The starting design is a 71-residue minibinder that lays two helices across strands and loops of its target, an F5/8 type C domain-containing protein from Bacillus. Structures and outcomes here are all computer predictions, not measurements.

Target: MNFKKFVTTTLLASAILGSGSIASAASFESKGEIAPFTNTPKVSSIFNTDEKASIKASVVYVGGRLEAKGSKNDFIDSGVFTLTNNTGTTYKGWQESERANSSAWLQMDLMDASTNLSVSSISYYGEVKQNDGRTWPALSFTNANIKVTNKYYVRVTNLGSYPVNFAANVYN

Starting design: MTLEEKIERLARLKAKKSELQEKTNQAEERYHEAVDSGPDSSEEKERLKELLAEFQKYERMIVEAKRKIQQ

Structure prediction before any mutation:
């Protein structure tokens, strides 16, 4: 069965519904950090979450359209959430520049909601291969000083010169 | 280092990261111009990769500088 249309629709809808929590896409985490590996293609999972053991539920969804760097709307904040673990907070989703063949370049900050200060920051440059639209970060908020009694939100900021569409879920 | 010196160093690292962000955006624009106007854009792509690598280097230095403030 060809799921190209179905997968595309699901991925577009997952910008809103948080179904990105079950995506098994290979991560380009090495692009946000210095690493020896190059791009590794992955097939997105189309299985529902009930078929996967140990899949964490999303603690928050964040998504929308980010205007170019420096504009009033070059960032979007998620809703406020709490965490149950002091490690293992991840950000998984997709991003796509509105300019053809341009790469989406986003920064993700795990913010302490009481101080509005970032406790962990990572960026992802989604290198577009020819005719590839979206790239699929799967990133970890390393070195976060998380306290389970605190509240957090994620800020996603456009670092690039063109508008970017994105959707992601945060897991803990 | 004093706490004030650590905070000042973190501010300088963030300023450099912001400078590299601007240079990277300019390099991406030059890359797209080269793709649009000519057959060879490899020099511009390599410059873009170099700037991205430098930006990521400063991201790591900022992470470490924040850790030292929190100790």
């Amino acid at each position: 069965m060809n799921f190209k249309k179905f997968v595309t629709t699901t991925l577009l809808a997952s910008a809103i519904l948080g179904s990105g929590s079950i995506a098994s896409a290979a991560s380009f985490e090495s692009k946000g950090e210095i690493a020896p590996f190059t791009n590794t293609p992955k097939v997105s999972s189309i299985f529902n979450t009930d078929e996967k053991a140990s899949i964490k539920a999303s603690v928050v969804y964040v998504g929308g359209r980010l205007e170019a760097k420096g504009s009033k709307n070059d960032f979007i904040d998620s809703g406020v959430f709490t965490l149950t673990n002091n490690t293992g907070t991840t950000y998984k989703g997709w991003q796509e520049s509105e300019r053809a063949n341009s790469s989406a370049w986003l920064q993700m900050d795990l913010m302490d909601a009481s101080t509005n200060l970032s406790v962990s920051s990572i960026s992802y440059y989604g290198e577009v291969k020819q005719n590839d639209g979206r790239t699929w970060p799967a990133l970890s908020f390393t070195n976060a000083n998380i306290k389970v009694t605190n509240k957090y939100y994620v800020r996603v900021t456009n670092l690039g010169s063109y508008p970017v569409n994105f959707a992601a879920n945060v897991y803990n | 280092m004093t706490l004030e010196e650590k905070i000042e160093r973190l501010a300088r690292l963030k300023a450099k990261k912001s400078e590299l962000q601007e240079k990277t955006n300019q390099a991406e624009e030059r890359y797209h111009e080269a793709v649009d106007s000519g057959p060879d854009s490899s020099e511009e792509k390599e410059r873009l990769k170099e700037l991205l690598a430098e930006f990521q280097k400063y991201e790591r230095m900022i992470v470490e500088a924040k850790r030292k403030i929190q100790q």

The binder's Gln21, Thr24 and Asn25 in helix 1, with Leu52 and Phe55 in helix 2, surround the target's Trp105. Nearby, the binder's Glu28 and Glu59 form hydrogen bonds, and its Glu22, Glu29 and Lys45 form salt bridges. Each mutant is made from the best design so far, the parent sequence. Mutations are always in the binder, and the partners its residues touch belong to the target.

Is E28Y+K45H+L52F+R60V predicted to be favourable or unfavourable for binding? Glu28 hydrogen-bonds to Ser102, Tyr125 and the Ser103 backbone, Lys45 pairs with Glu127, and Leu52 rests on Trp105 and Tyr125. Arg60 has no regular partner.

Very unfavourable. The mutant cannot be placed reliably on the target. New rings at 28 and 52 may crowd Tyr125, and histidine is a poor substitute in a salt bridge.

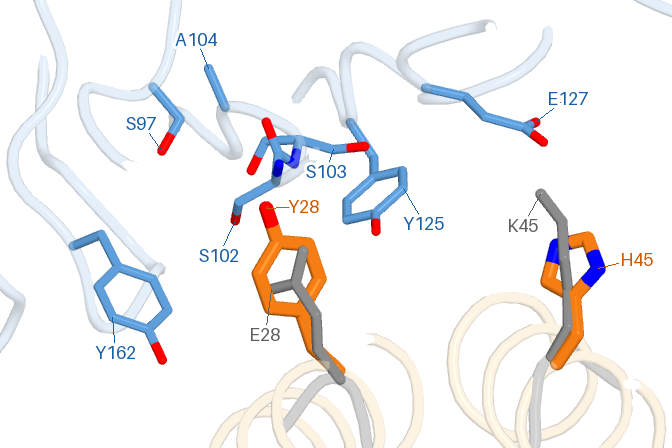
E28Y and K45H on the parent's pose near the target's Ser102, Tyr125 and Glu127, with old side chains gray, new ones orange and target residues blue. Here and below, any dashes link polar atoms that lie close in one sampled model; the text goes by what most predictions agree on, which may be fewer bonds.

Would N25D+A53K+Q56L make a stronger or weaker predicted binder? Asn25 lies against Trp105 and Gly160 and hydrogen-bonds to the Leu159 backbone. Ala53 and Gln56 make no lasting contact.

Much weaker, with no dependable pose. Suspicion falls on Asp25, since a carboxylate cannot donate a hydrogen bond as an amide can.

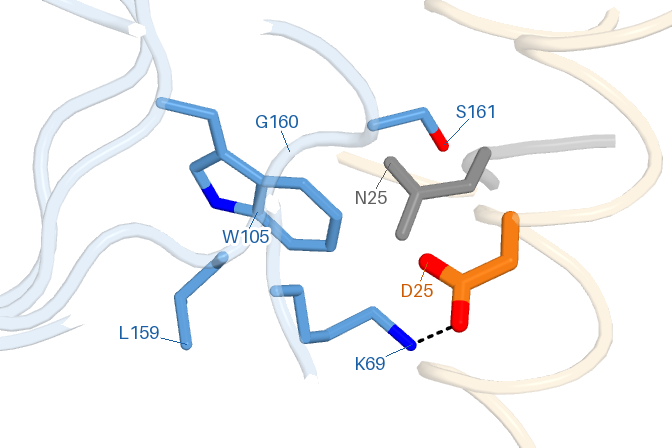
N25D beside the target's Lys69, Trp105 and Leu159.

What is the expected impact of K17R+A53L+F55Y+Q56E on binding? Lys17 hydrogen-bonds to Gln107 and Phe55 covers Trp105 and Leu159, while Ala53 and Gln56 are free.

Strongly negative, most likely. The binder shifts and Arg17 loses Gln107. Tyr55 keeps both partners, though its hydroxyl may be unwelcome on this nonpolar patch.

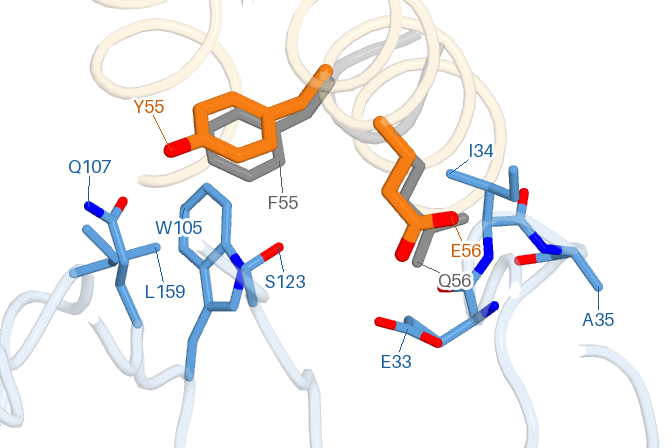
F55Y and Q56E near the target's Trp105, Gln107 and Leu159.

Would ordering E28V+E29M+E59K+R60M be expected to give a better binder? Glu28 bonds to Ser102, Ser103 and Tyr125, Glu29 to Arg99 and Tyr162, and Glu59 to Ser123. Arg60 is unengaged.

No, a far worse one in the prediction, with no clear placement. Removing these glutamates together probably strips away too many hydrogen-bond acceptors.

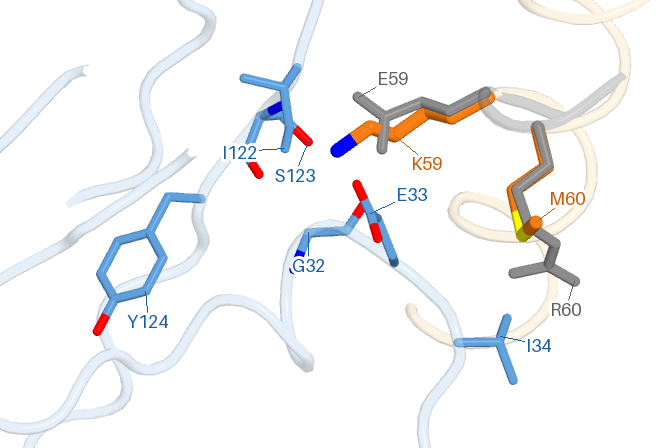
E59K and R60M on the parent's pose near the target's Ile122 and Ser123.

Would L52Q+E59W+R60A+Q70N be expected to raise or lower binding? Leu52 sits on Trp105 and Tyr125, Glu59 bonds to Ser123, Gln70 grazes Asn145, and Arg60 has no partner.

Lower it sharply, most likely, and the pose becomes uncertain. Glutamine is probably too polar for the aromatic patch, and tryptophan cannot accept hydrogen bonds as glutamate does.

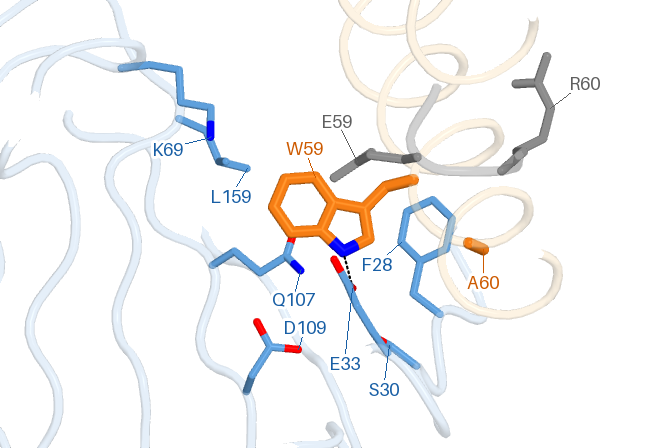
E59W and R60A with the target's Lys69, Gln107 and Asp109.

Does K17T+Q21L+A53I+E59W look favourable or unfavourable for predicted binding? Lys17 bonds to Gln107 and Glu59 to Ser123. Gln21 touches Lys69, Trp105 and Leu159, bonding to the Leu159 backbone, while Ala53 is free.

Very unfavourable, as modelled. Leu21 keeps the packing and Trp59 spreads over Gln107 and Ser121 to Ser123, but the hydrogen bonds at 17, 21 and 59 disappear. The binder moves and Lys45 loses Glu127. Extra bulk apparently cannot replace these polar links.

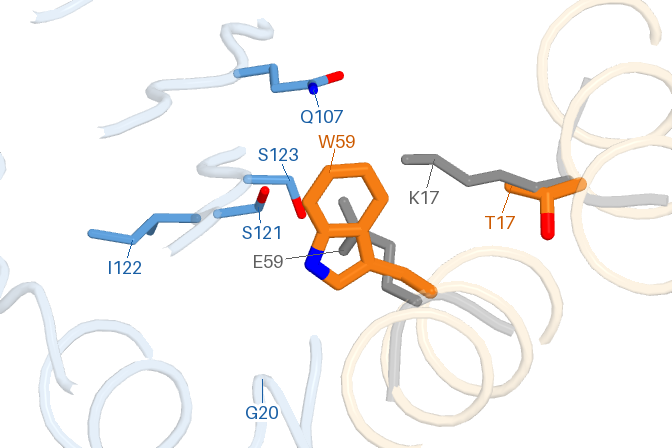
E59W and K17T near the target's Gln107 and Ser121 to Ser123, with the parent overlaid on the new pose.

With Q21W+L48W+Q56D, is the predicted binder stronger or weaker? Gln21 fits against Lys69, Trp105 and Leu159, Leu48 just reaches Tyr125, and Gln56 has no steady partner.

Far weaker, and no convincing complex forms. Tryptophan may be too large for the space at 21, though the other mutations could contribute.

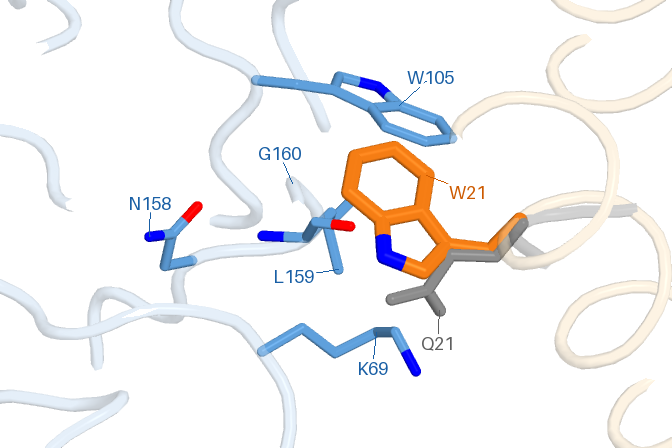
Q21W on the parent's pose beside the target's Lys69, Trp105 and Leu159.

How is K17E+E28A+K57R predicted to affect binding? Lys17 bonds to Gln107 and Glu28 to Ser102, Ser103 and Tyr125. Lys57 makes no regular contact.

Negligibly, most likely, so the parent sequence stays. Glu17 loses Gln107 and Ala28 only brushes Tyr125. In the shifted pose, however, Tyr31 bonds to Glu127, Leu48 settles on Tyr125 and Glu59 meets Ser121. These gains may offset the losses, so neither Lys17 nor Glu28 seems indispensable here.

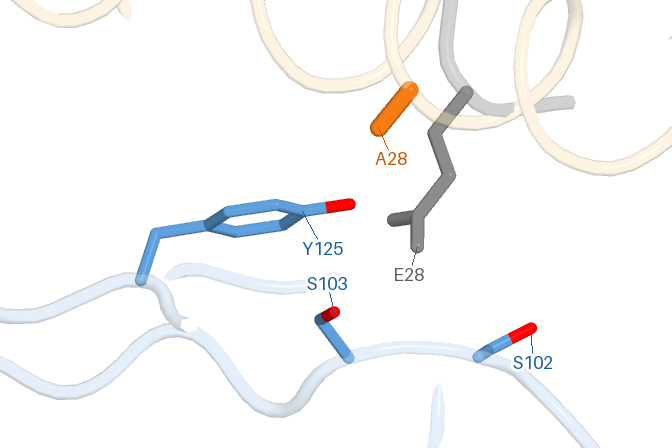
E28A beside the target's Ser102, Ser103 and Tyr125.

Is ordering T24V+D36E+V63N expected to give a better binder? Thr24 rests on Trp105, while Asp36 skims Arg99 and Val63 skims Asn143.

Yes, a much better predicted binder, and it becomes the parent sequence. Val24 offers Trp105 a fully nonpolar surface, Glu36 still only skims Arg99, and Asn63 bonds to the Ser121 backbone. As the pose adjusts, Lys66 gains Asp109 and Ser118 and Glu59 presses on Ser123, although Glu28 loses its Ser102 bond and His32 leaves Arg99. Better anchoring of helix 2 is a plausible cause, but no mutation is tested alone.

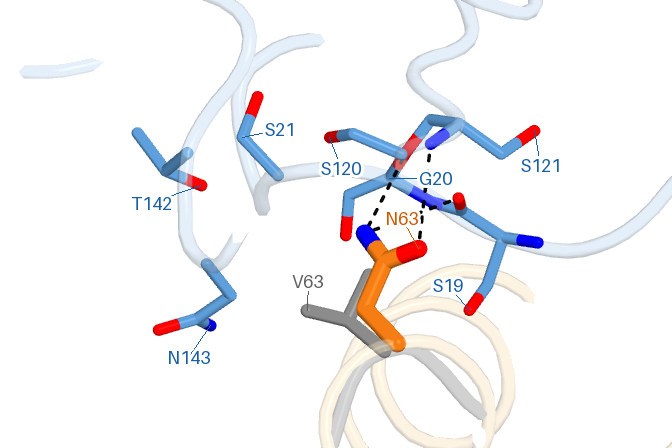
V63N near the target's Ser120, Ser121 and Asn143, with the parent overlaid on the new pose.

Is A11L+E28L+R60L+Q70I predicted to raise or lower binding? Glu28 now bonds to Tyr125 and the Ser103 backbone, and Gln70 lies on Val119 and bonds to the Ser118 backbone. Ala11 and Arg60 are unengaged.

Lower it, in the prediction. Leu28 touches Tyr125 and Ile70 touches Asn145, but neither side chain can hydrogen-bond. The binder shifts, costing Lys66 its Asp109 salt bridge and Arg67 its packing on Asn143. New contacts from Lys45 and Lys49 to Glu127 and from Leu48 to Tyr125 apparently fail to compensate.

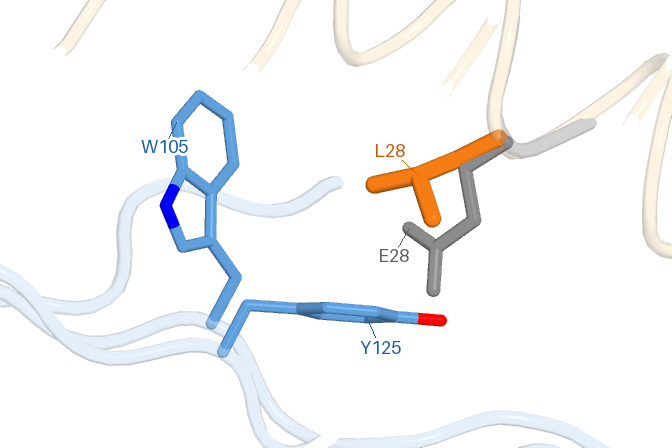
E28L near the target's Trp105 and Tyr125, with the parent overlaid on the new pose.

Is H32R+K49Q+K66R+R67E computed to be favourable or unfavourable? His32 bonds to Ser102, Lys66 to Asp109 and Ser118, and Arg67 lies on Asn143, its backbone bonding to Asn145. Lys49 is free.

Favourable, and this mutant is the new parent sequence. Arg66 gives up the salt bridge but bonds to both Ser118 and Ser121, and Glu67 adds a bond to the Ala144 backbone. Arg32 lies against Asn101 and Arg99 despite the latter's like charge, and Gln49 grazes Glu127. In the adjusted pose, Glu28 regains Ser102 and Asn25 reaches Lys69. The richer hydrogen bonding may explain the gain.

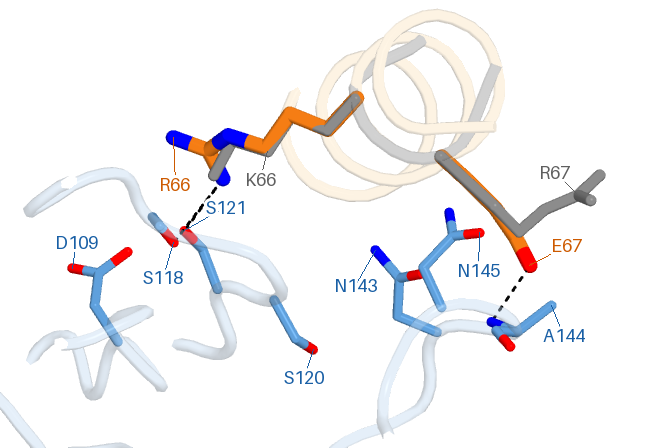
K66R and R67E with the target's Asp109, Ser118, Ser121 and Asn143 to Asn145.

Would you predict a stronger or weaker binder from N25E+Q56R+N63Q+R66N? Asn25 bonds to the Leu159 backbone, Asn63 to the Ser121 backbone, and Arg66 to Ser118 and Ser121. Gln56 brushes Ser123.

Much weaker, by prediction. Glu25 trades Trp105 and Leu159 for a Lys69 salt bridge and a Ser161 bond. Gln63 finds additional backbone partners and Arg56 skims Tyr125, but Asn66 seems too short to reach the serines, and Glu67 loses Ala144. The new polar links probably do not repay those lost.

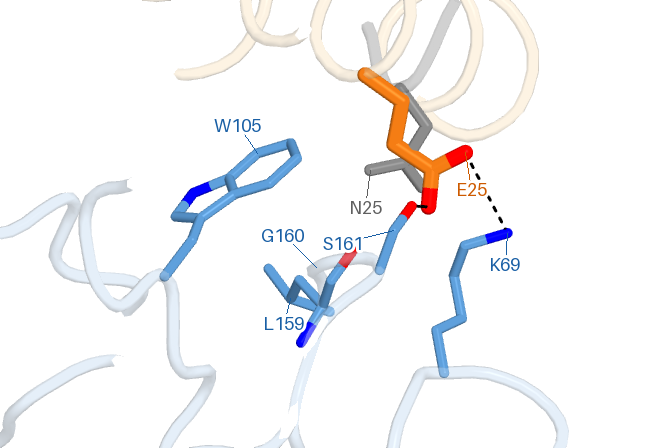
N25E beside the target's Lys69, Trp105, Leu159 and Ser161.

What impact should E36D+L52T+E59K+N63I have on modelled binding? Glu36 bonds to Asn101 and Leu52 covers Trp105 and Tyr125. Glu59 bonds to the side chain and backbone of Ser123, and Asn63 to the Ser121 backbone.

Severely negative, most likely, leaving no trustworthy pose. Neither lysine nor isoleucine can accept a hydrogen bond from that strand, and threonine probably covers the aromatic rings poorly.

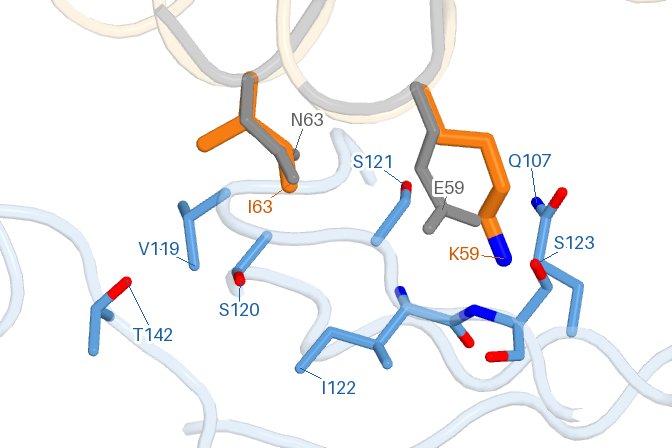
E59K and N63I on the parent's pose along the target's Ser120 to Ser123.

Would ordering E28K+E59K+R66Q give a better predicted binder? Glu28 bonds to Ser102 and Ser103, Glu59 to Ser123, and Arg66 to Ser118 and Ser121.

No, it is predicted to be far worse and finds no settled position. Both lysines put donors where acceptors were, which probably mismatches the serines, and glutamine lacks arginine's reach.

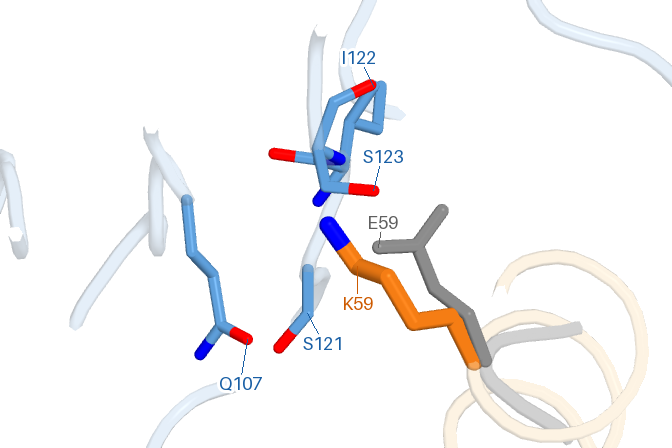
E59K on the parent's pose near the target's Gln107 and Ser121 to Ser123.

Would N25D+E29L+L48M+E59D raise or lower predicted binding? Asn25 touches Trp105 and bonds to Leu159, Glu29 bonds to Tyr162, Leu48 rests on Tyr125, and Glu59 lies along Ser121 to Ser123.

Lower it greatly, most likely. Asp25 pairs with Lys69 but leaves Trp105 and Leu159, Leu29 loses Tyr162, and Glu28 loses Ser102 and Ser103. Met48 still meets Tyr125. Asp59 keeps the Ser123 bonds without the packing, suggesting that length matters as well as charge.

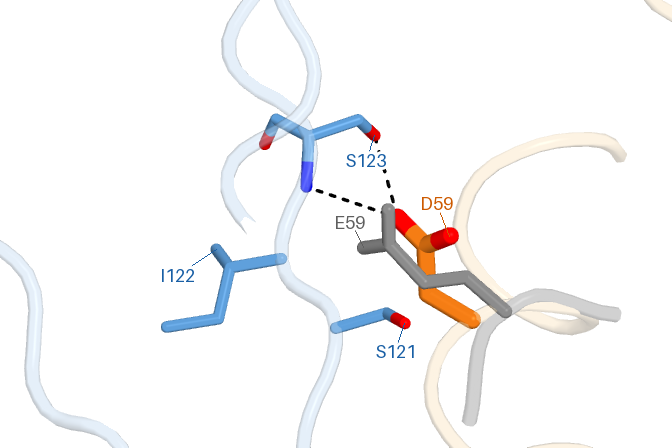
E59D beside the target's Ser121, Ile122 and Ser123.

Is N25L+Q56Y+N63T expected to be favourable or unfavourable for binding? Asn25 and Asn63 bond to the backbones of Leu159 and Ser121 respectively, and Gln56 lightly touches Ser123.

Unfavourable, as computed. Leu25 keeps the packing without the hydrogen bond, and Thr63 hardly reaches Ser121. Tyr56 gains Ser123 and the Tyr125 backbone, but the binder shifts and Arg66 loses Ser118. The asparagines' backbone bonds may help hold the helices in register.

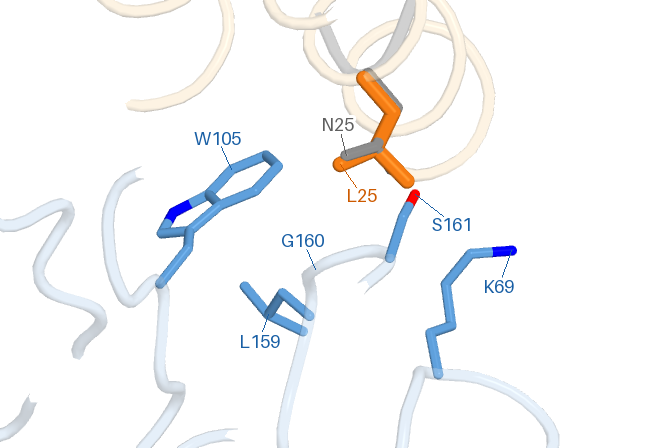
N25L near the target's Lys69, Trp105 and Leu159, with the parent overlaid on the new pose.

Is K17L+N25D+K45E+E67Y expected to be a stronger or weaker binder? Lys17 bonds to Gln107, Asn25 to Leu159 and Glu67 to Ala144, while Lys45 pairs with Glu127.

Far weaker, with no reliable placement. Asp25 again removes the amide, and Glu45 probably repels Glu127.

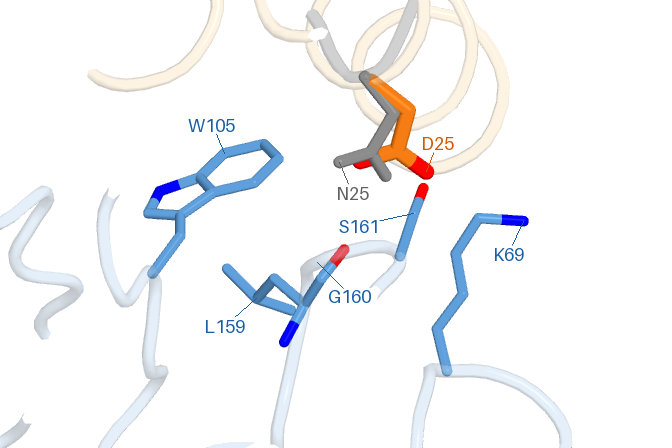
N25D on the parent's pose beside the target's Lys69, Trp105 and Leu159.

How would you describe the predicted impact of E28Y+E59I+N63Y+E67Q? The old residues bond, in order, to Ser102 and Ser103, to Ser123, to Ser121 and to Ala144.

Strongly negative, most likely, with the pose unresolved. Isoleucine cannot bond to Ser123, and the tyrosines may be too bulky for sites that held smaller polar groups.

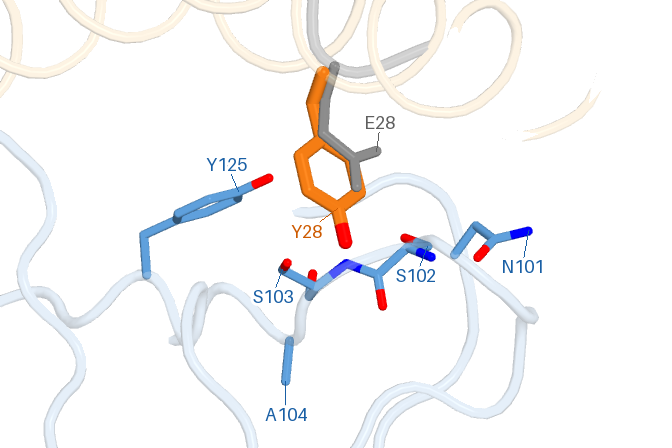
E28Y on the parent's pose near the target's Ser102, Ser103 and Tyr125.

The best design overall combines T24V+D36E+V63N with H32R+K49Q+K66R+R67E. It has a confidently modelled interface and is predicted to bind far better than the start.

Final design: MTLEEKIERLARLKAKKSELQEKVNQAEERYREAVESGPDSSEEKERLQELLAEFQKYERMINEAREKIQQ

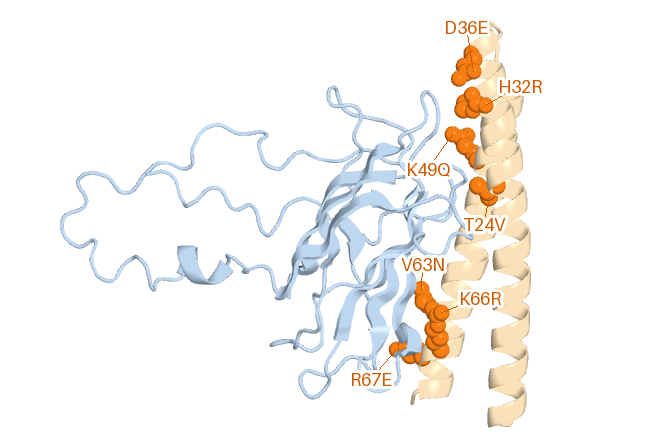
The final complex, with the target pale blue, the binder pale orange and side chains that differ from the start as orange spheres.

Because the mutations come in groups, preferences at single positions are inferences. The predictions favour nonpolar cover for the target's Trp105, Tyr125 and Leu159, supplied by the binder's Val24, Leu48, Leu52 and Phe55. Beside that patch they favour the neutral amides Gln21 and Asn25, which bond to the target's Leu159 backbone.

Along the target's serine-rich strand and the neighbouring loop, they favour polar side chains of matching length: the binder's Glu59 for Ser123, Asn63 for Ser121, Arg66 and Gln70 for Ser118, and Glu67 for Ala144. The binder's Lys45 complements the target's Glu127, and its Glu28 suits Ser102 and Ser103, although one mutant with alanine there holds level.

The predictions argue against acids at binder position 25, even when they gain a salt bridge, and against replacing Glu59 or Leu52. They also disfavour large rings at 21 or 28, and trading hydrogen bonds to the target's backbone for nonpolar bulk.